Target, a TrmB C-terminal domain-containing protein from a Candidatus Lokiarchaeota archaeon: MVRIIPTTNDEITKLKEKINSLEEEMIFLKEDLEAADDEVEELETRLRSLEQGNAHYYPRKEVIQKLYEAIQTAQHNIILTAPSIQDIGVLFLFEISANVNIKVACNIESGNSSDQEILDELQGFDNITFRLYDGNDRFCALIDGEKLLFGACGSKKDQILLVQTTDPNHIKIFNTLVMEAWLRGKKL

Starting design, a 66-residue minibinder: MNARVRRAKRNVEIARRRAQGGRLDDYRALYRAVLAARRAMLDYLAELRRENRRLRRELARLTGEN

The two are predicted to dock like this:
């Protein structure tokens, strides 16, 4: 008569397992959707730039990737600026030869443990000098005095006006803007 | 995994490789492929939500909960 109870418990166990598996799949699917939403936004920015013929507007992620690639070519020195030390942290400066002198200017939020961890790590390298610049308005890399990437941050996160050049005359013109963050930066 | 979602993700990867050539039309195709994958995933999520509600109703029935 009551042998149905063990069968009911088996059904309950199977249902709980199916629910758990389904909910796990929903979590992964939501993560994939978030990634797709991000990619749509990035592609919309890139398409707008290409369609308007203005190749100088770039998403933040792409600017950071271009900075990363460019600093790997340094032989002697880098003058580097970014809005935040978090932007600097993803450039993996420890990969660059210790023979390269690196001057970094960026904002560091006081009391932020994540920012402080990155700063502490970078200050462990003798070839990296750090200054506090709280303008939050630019990405810049001047490499060996001969290769320049300069990104002016726009009103939107992924609206960065980027100029890339190796022309000495262009670099001379930009030099004041390139050096401003470093020269005005506070020593740590 | 839903077969429509799997196919849509494959189409994104094909379009991504093609867009490496930098042509505007290939970027437009990649954009459409990502939108299609997003749509397929939204539809699949809705399907999973309906099945979840069905299973939870069945569980409530067997345990005497409403």
């Amino acid at each position: 008569m009551v042998r149905i109870i063990p069968t009911t418990n088996d059904e309950i166990t199977k249902l709980k397992e199916k629910i758990n598996s389904l909910e796990e799949e929903m979590i992964f699917l939501k993560e994939d959707l978030e990634a797709a939403d991000d990619e749509v936004e990035e592609l919309e920015t890139r398409l707008r730039s290409l369609e308007q013929g203005n190749a100088h507007y770039y998403p933040r992620k792409e600017v950071i990737q271009k900075l990363y690639e460019a600093i790997q070519t340094a032989q002697h020195n880098i003058i580097l600026t970014a809005p935040s030390i978090q932007d600097i942290g993803v450039l993996f400066l420890f990969e660059i030869s210790a023979n390269v002198n690196i001057k970094v200017a960026c904002n560091i939020e006081s009391g932020n443990s994540s920012d402080q961890e990155i700063l502490d790590e970078l200050q462990g390298f003798d070839n990296i000098t750090f200054r506090l610049y709280d303008g939050n308005d630019r990405f810049c890399a001047l490499i060996d005095g001969e290769k320049l990437l300069f990104g002016a941050c726009g009103s939107k996160k992924d609206q960065i006006l980027l100029v890339q050049t190796t022309d000495p005359n262009h670099i001379k013109i930009f030099n004041t803007l390139v050096m401003e963050a470093w020269l005005r930066g506070k020593k740590l | 995994m839903n077969a429509r979602v799997r196919r849509a993700k494959r189409n994104v990867e094909i379009a991504r490789r093609r867009a490496q050539g930098g042509r505007l039309d290939d970027y437009r195709a990649l954009y459409r492929a990502v939108l299609a994958a997003r749509r397929a995933m939204l539809d699949y999520l809705a399907e999973l939500r309906r099945e979840n509600r069905r299973l939870r109703r069945e569980l409530a029935r067997l345990t005497g909960e409403n």

The site is a long target helix running from about Glu11 to Glu51. It presents a mostly aliphatic stripe flanked by charged residues, chiefly acids. The binder lays its second helix along this stripe, while its first helix contributes salt bridges to target Asp32 and Glu39.

All structures here are predicted, and each change in binding reflects how a model scores the variant's interface, not a measurement. Every step edits the baseline, the best binder so far, and its edits carry forward only if it scores better.

## Step 1

L24Y with A37Y is predicted to be beneficial, and both edits enter the baseline. Binder Tyr24 keeps leucine's packing on target Leu50 and Glu51, reaches Leu47, and hydrogen-bonds to Glu51. Binder Tyr37 only grazes target Asp32 and Ala36, so position 24 looks the likelier contributor. The gain comes despite lost salt bridges from binder Lys9 and Arg28.

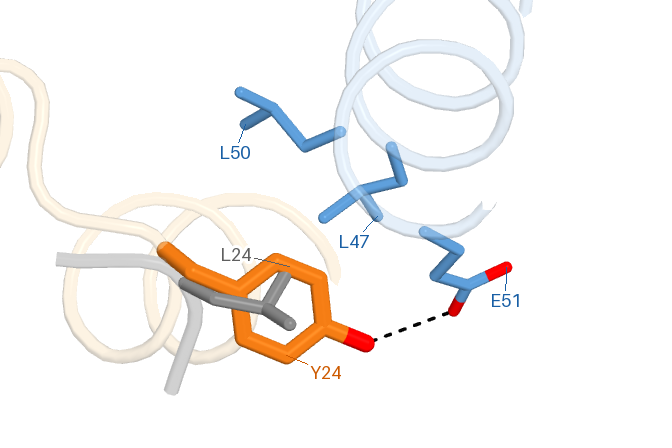
L24Y beside target Leu47, Leu50 and Glu51, with the old side chain gray, the new one orange and target residues blue. These views use one predicted model apiece and draw its polar contacts as dashes; some don't hold up in repeat predictions, and the text doesn't count them.

## Step 2

With R38L, N52S, L62R and T63W, computed binding goes down sharply. The model cannot place this variant reliably, so its contacts are unknown. The replaced residues bridge to target Asp37 and pack on Leu22 and Ile12 in the baseline, and any of these interactions could matter.

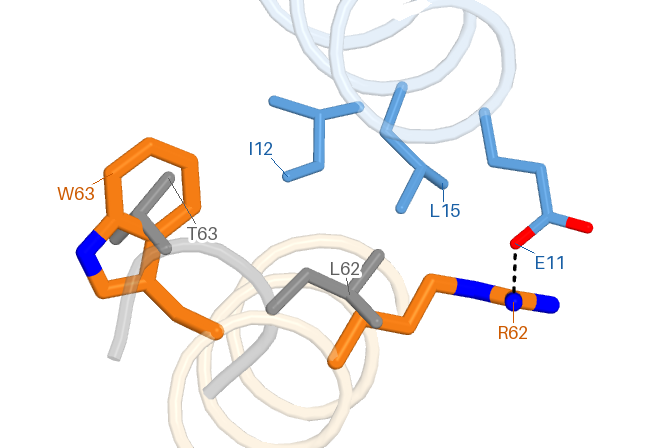
L62R and T63W with target Glu11, Ile12 and Leu15.

## Step 3

M41E, L55I and L62Y together are expected to hurt. Binder Glu41 keeps methionine's neighbours, target Leu29, Asp32 and Leu33, but sets one acid against another, a plausible cost. Binder Ile55 and Tyr62 widen their contacts, both reaching target Leu15, while packing on Leu22 and Ile19 thins elsewhere.

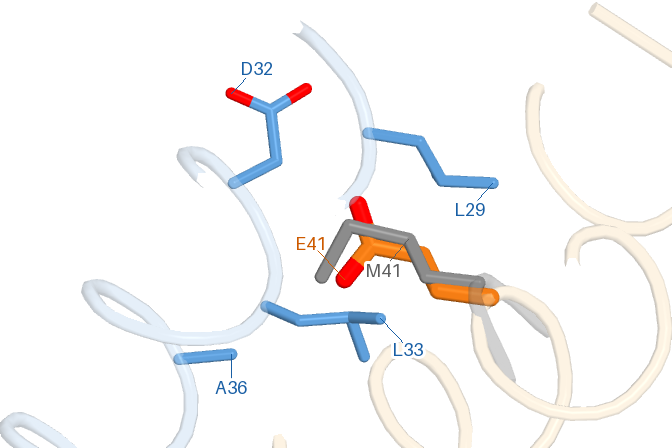
M41E with target Leu29, Asp32, Leu33 and Ala36.

## Step 4

The variant carrying Y27R, L35I and Y44N is superior by the score and becomes the baseline. The contacts do not explain why. Binder Arg27 gives up target Leu43 and sits near the like-charged Arg46, Asn44 loses the hydrogen bond to target Glu25, and Ile35 covers target Val40 as leucine did. One small addition is binder Arg38 packing on target Leu33.

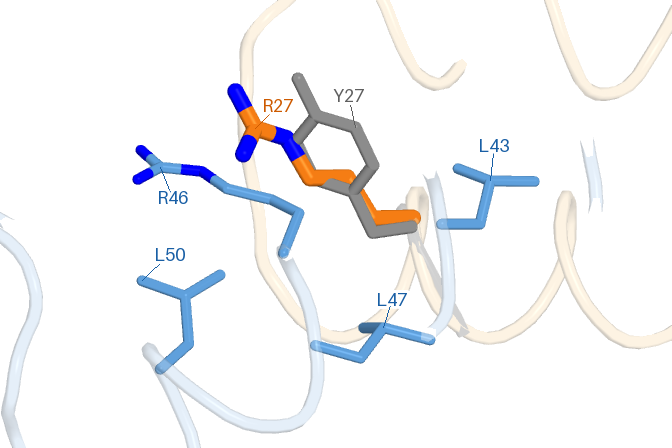
Y27R with target Leu43, Arg46, Leu47 and Leu50.

## Step 5

R16H, Y31V, R38V and T63F are predicted to be strongly deleterious as a set. Binder Val31 still touches target Leu43 and Leu47 but no longer reaches Glu44. The salt bridge to target Glu39 becomes a hydrogen bond from binder His16, and the one to Asp37 disappears. Binder Phe63 stays on target Ile12. Weakening three links to acids at once may be the cost.

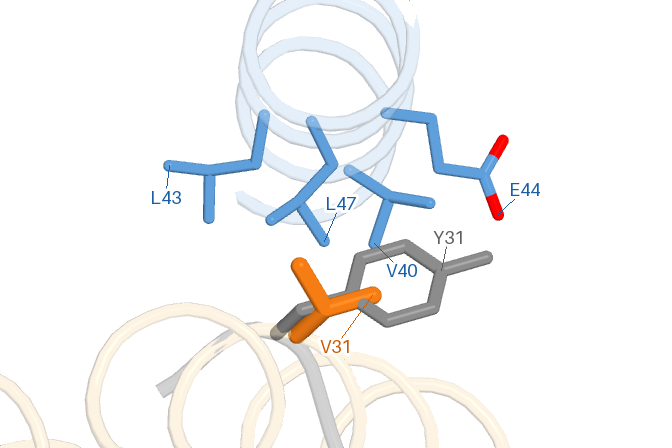
Y31V with target Val40, Leu43, Glu44 and Leu47.

## Step 6

Y24F, R27K, R56G and E58D leave computed binding about level, and the baseline stands. Binder Phe24 retains its packing without the hydrogen bond to target Glu51, suggesting that the ring matters more than the hydroxyl. Binder Lys27 moves from target Arg46 to Leu50, Gly56 forfeits the bridge to target Glu23, and Asp58 remains on target Leu15. Gains and losses could be cancelling.

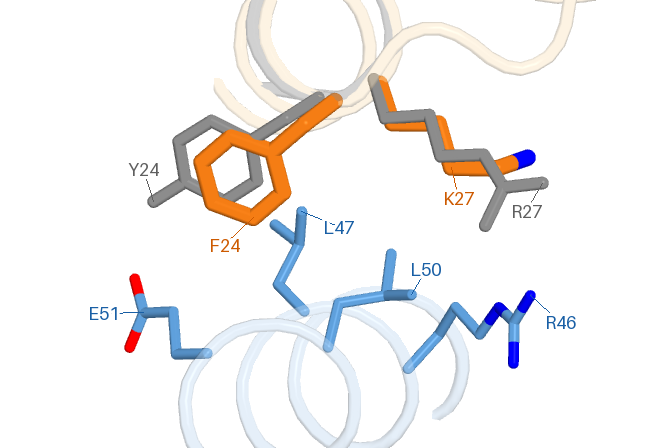
Y24F and R27K with target Arg46, Leu47, Leu50 and Glu51, the old binder overlaid on the new pose.

## Step 7

Computed binding falls with V34F, L45E and L62I. Binder Phe34 adds a contact with target Leu43, and Ile62 adds target Thr7. Binder Glu45, however, makes only glancing contacts where leucine lay against target Met26, Leu29 and Lys30. A carboxylate is a poor match for that largely greasy patch, making it the leading suspect.

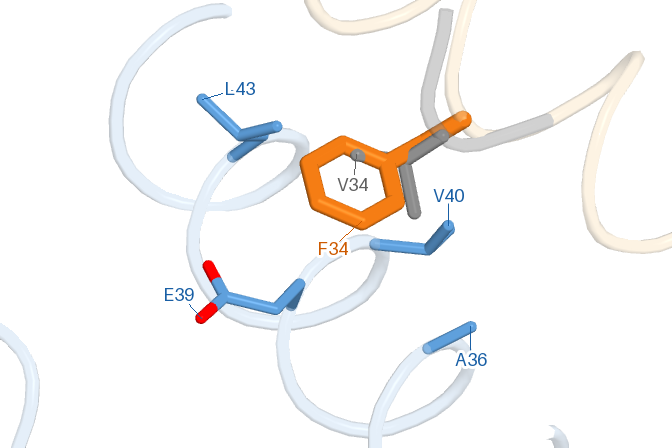
V34F with target Ala36, Glu39, Val40 and Leu43.

## Step 8

R27H, R28L, N44Y and N52E are expected to help, and this variant is the new baseline. Binder His27 replaces a like-charge pairing with a hydrogen bond to target Arg46 and also packs on Leu50. Binder Leu28 settles onto target Leu47, which arginine only brushed, and the restored Tyr44 again hydrogen-bonds to target Glu25. Binder Glu52 shifts from target Leu22 to Met26, though near the like-charged Glu23. No edit can be credited alone.

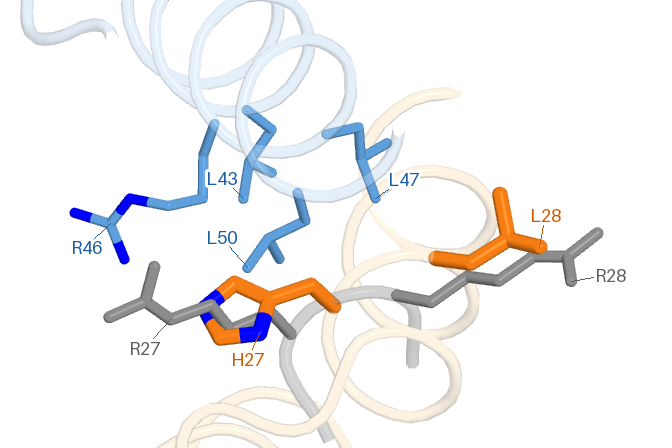
R27H and R28L with target Leu43, Arg46, Leu47 and Leu50.

## Step 9

The combination of V34N, Y44F, L45M and L48Q is inferior by the score. Binder Phe44 loses the hydrogen bond to target Glu25, Gln48 supplies another, and Met45 keeps leucine's partners. Binder Asn34 hydrogen-bonds to target Glu39 but leaves Ala36. Putting two amides on the hydrophobic stripe may cost more in desolvation than their bonds return.

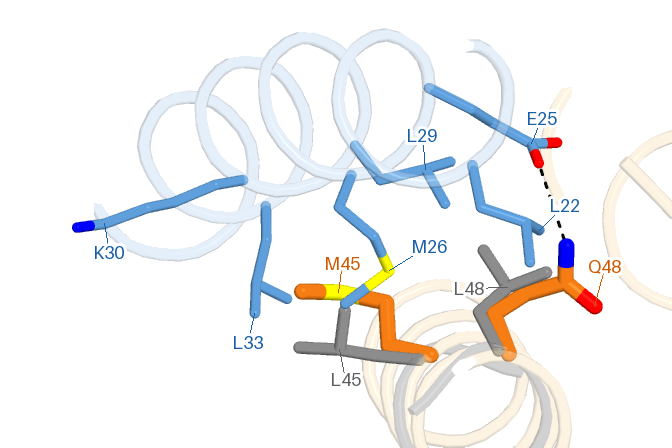
L45M and L48Q with target Leu22, Glu25, Met26, Leu29, Lys30 and Leu33.

## Step 10

Y24R, Y31F, M41E and L45V bring a large drop in computed binding. Binder Arg24 holds only target Leu50, and the shorter Val45 only target Leu29. Binder Phe31 packs as before but cannot hydrogen-bond to target Glu44, while Glu41 again faces target Asp32. The damage is probably spread along the helix.

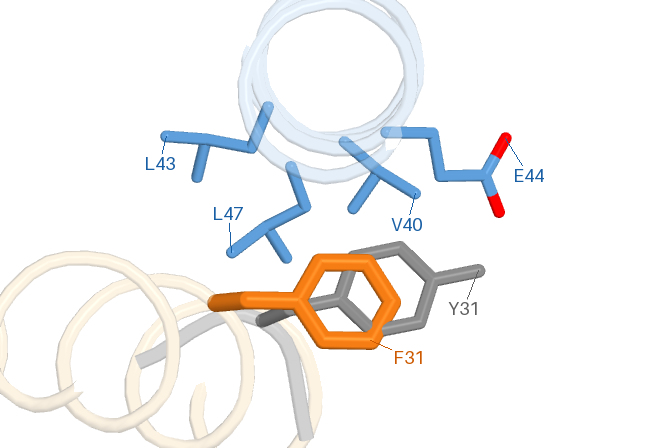
Y31F with target Val40, Leu43, Glu44 and Leu47.

## Step 11

M41R with E52R is expected to hurt badly. Both arginines look electrostatically attractive, yet neither forms a salt bridge: binder Arg41 packs on target Leu29, Asp32 and Leu33, and Arg52 on target Glu23 and Met26. Variants with either charge at binder position 41 have now lost ground, which suggests that the two target leucines prefer a nonpolar partner.

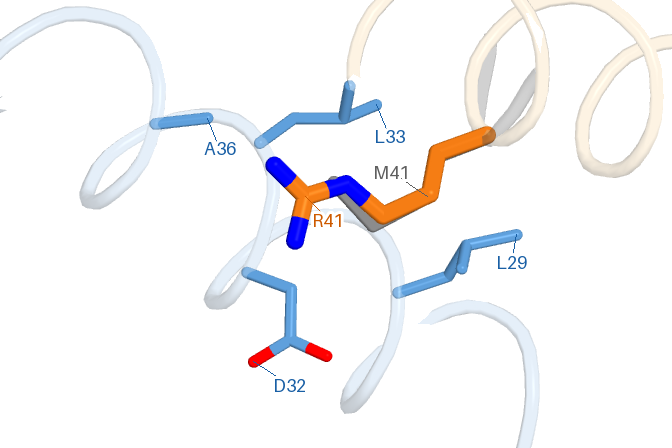
M41R with target Leu29, Asp32, Leu33 and Ala36.

## Step 12

By the score, the variant with L45F, L48F and R49N is far inferior. Binder Phe45 keeps leucine's contacts, Phe48 adds target Leu22 and Leu29, and Asn49 removes a positive charge near target Lys30. None of that explains the loss. The rings may crowd their neighbours, since binder Tyr44 stops packing on target Glu25 and binder Glu52 leaves target Met26.

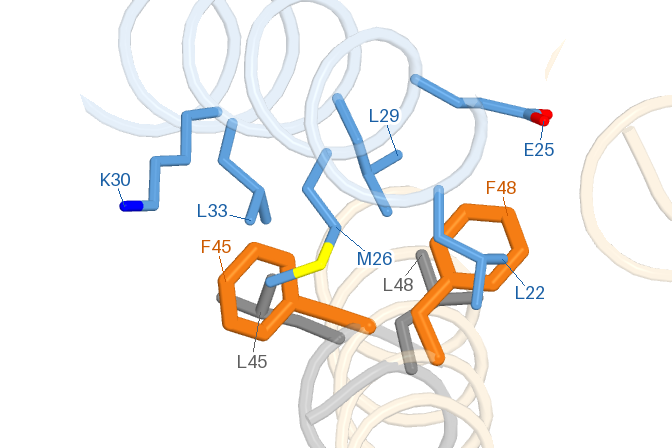
L45F and L48F with target Leu22, Glu25, Met26, Leu29, Lys30 and Leu33.

## Step 13

H27Y with R38Q is predicted to be neutral and is not kept. Binder Tyr27 trades the hydrogen bond to target Arg46 for packing on Leu43. Binder Gln38 hydrogen-bonds to target Asp37 in place of the salt bridge, so a polar partner may suffice there without a charge.

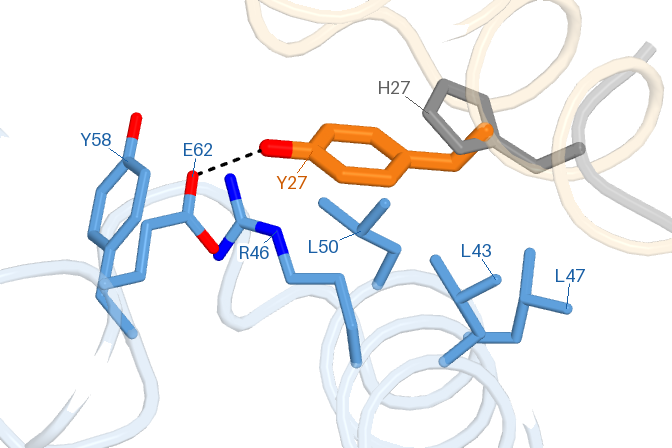
H27Y with target Leu43, Arg46, Leu47 and Leu50.

## Step 14

Computed binding goes down steeply with R16M, E52P, R56E and R61K. Binder Met16 loses the bridge to target Glu39, and Glu56 turns attraction to target Glu23 into likely repulsion. Binder Pro52 touches target Leu22 instead of Met26, but proline lacks a backbone NH and probably disturbs the helix. Binder position 61 has no lasting contact before or after.

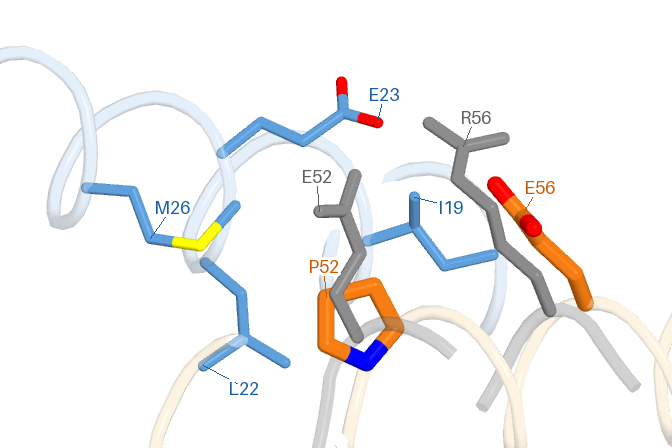
E52P and R56E with target Ile19, Leu22, Glu23 and Met26, the old binder overlaid on the new pose.

## Step 15

Y31R, V34K, L55P and R56G are predicted to be severely deleterious. No trustworthy complex emerges, so only the old contacts offer clues. Binder Val34 covers target Ala36, Glu39 and Val40 in the baseline, and Leu55 covers target Lys18 and Ile19. Adjacent proline and glycine could well break the binding helix.

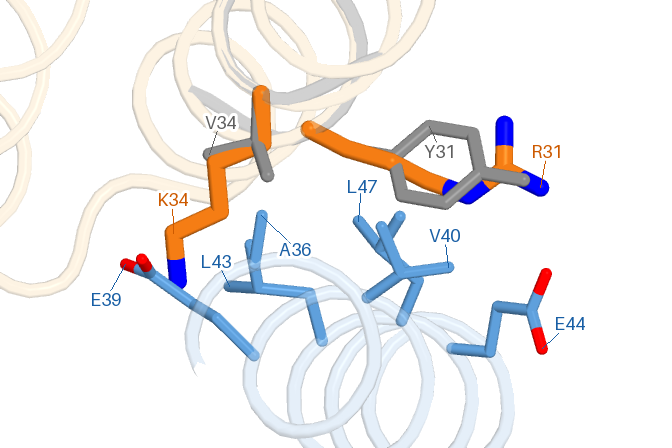
Y31R and V34K with target Ala36, Glu39, Val40, Leu43, Glu44 and Leu47, the variant overlaid on the earlier design's pose.

## Step 16

M1D, H27Y and L30W make little difference to the score, so the baseline is unchanged. Binder Asp1 keeps a backbone hydrogen bond to target Glu25, which needs no particular side chain. Binder Tyr27 again drops the bond to target Arg46, while Trp30 stays on target Leu43 and adds packing and a hydrogen bond to Glu39. There appears to be room for the larger ring.

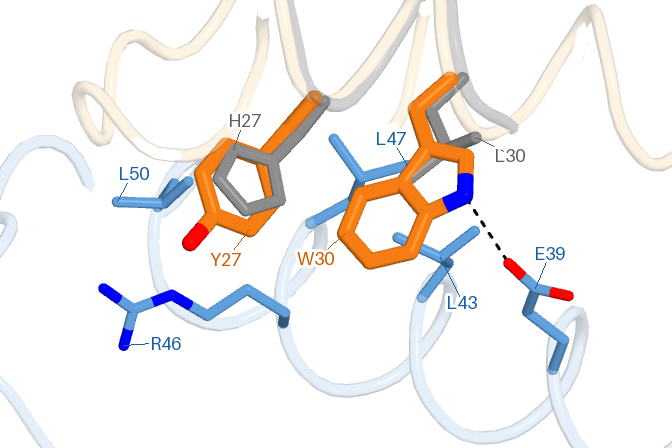
H27Y and L30W with target Glu39, Leu43, Arg46, Leu47 and Leu50.

## Step 17

Y31R with R54D is expected neither to help nor to hurt, and is set aside. Binder Arg31 preserves tyrosine's packing on target Leu43, Glu44 and Leu47 and forms a salt bridge to Glu44. Binder Asp54 ends a like-charge approach to target Lys18 without gaining a steady contact. This suggests that Y31R alone does not account for step 15.

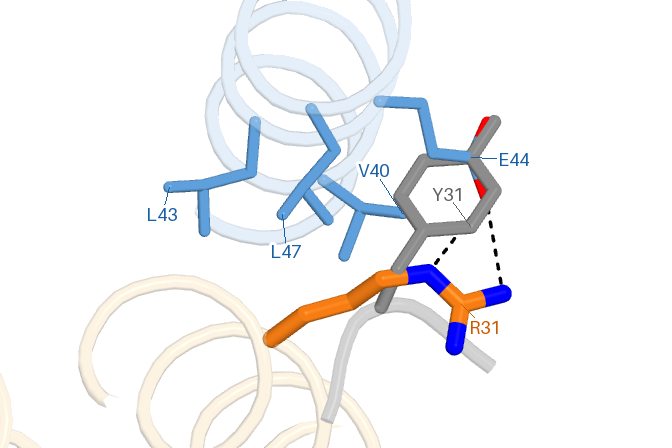
Y31R with target Val40, Leu43, Glu44 and Leu47.

## The final design

The best design comes from step 8: MNARVRRAKRNVEIARRRAQGGRYDDHLALYRAVIAYRRAMLDYLAELRREERRLRRELARLTGEN

It differs from the start by L24Y, Y27H, R28L, L35I, A37Y and N52E. It is far superior by the score, and the model is confident in its interface.

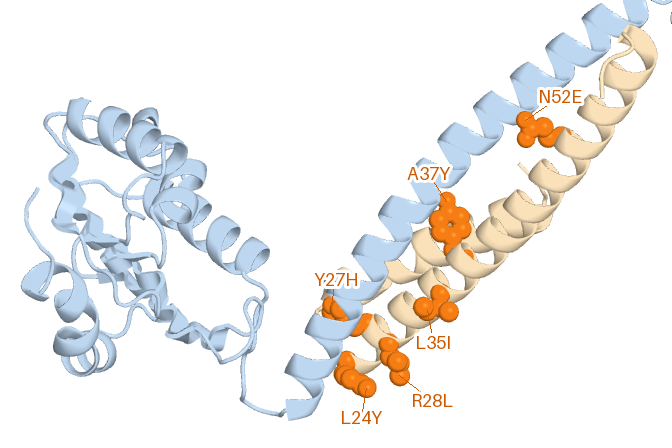
The final complex, with the target pale blue, the binder pale orange and side chains that differ from the start as orange spheres.

## What this target favors

Because edits always come in groups, preferences at single positions are inferences. The predictions favor an unbroken helix covering the target's stripe from Ile12 to Leu50. At its centre, they favor moderately sized nonpolar side chains: binder Val34 on target Ala36 and Val40, and binder Met41, Leu45 and Leu48 over target Met26, Leu29 and Leu33. Binder Leu55, Leu59 and Leu62 extend that cover across target Ile19, Leu15 and Ile12.

Around target Leu47 and Leu50, the favored arrangement has an aromatic ring at binder position 24 and leucine at 28, while 27 accepts several residues. Position 31 appears to need a long side chain with a polar tip for target Glu44, either tyrosine or arginine. The best-scoring designs also keep binder Arg16 for target Glu39 and a hydrogen-bond donor at binder position 38 for target Asp37.

The predictions argue against charge at binder positions 41 and 45, paired aromatic rings at 45 and 48, and proline in the binding helix. Extra contacts alone are not enough to raise computed binding.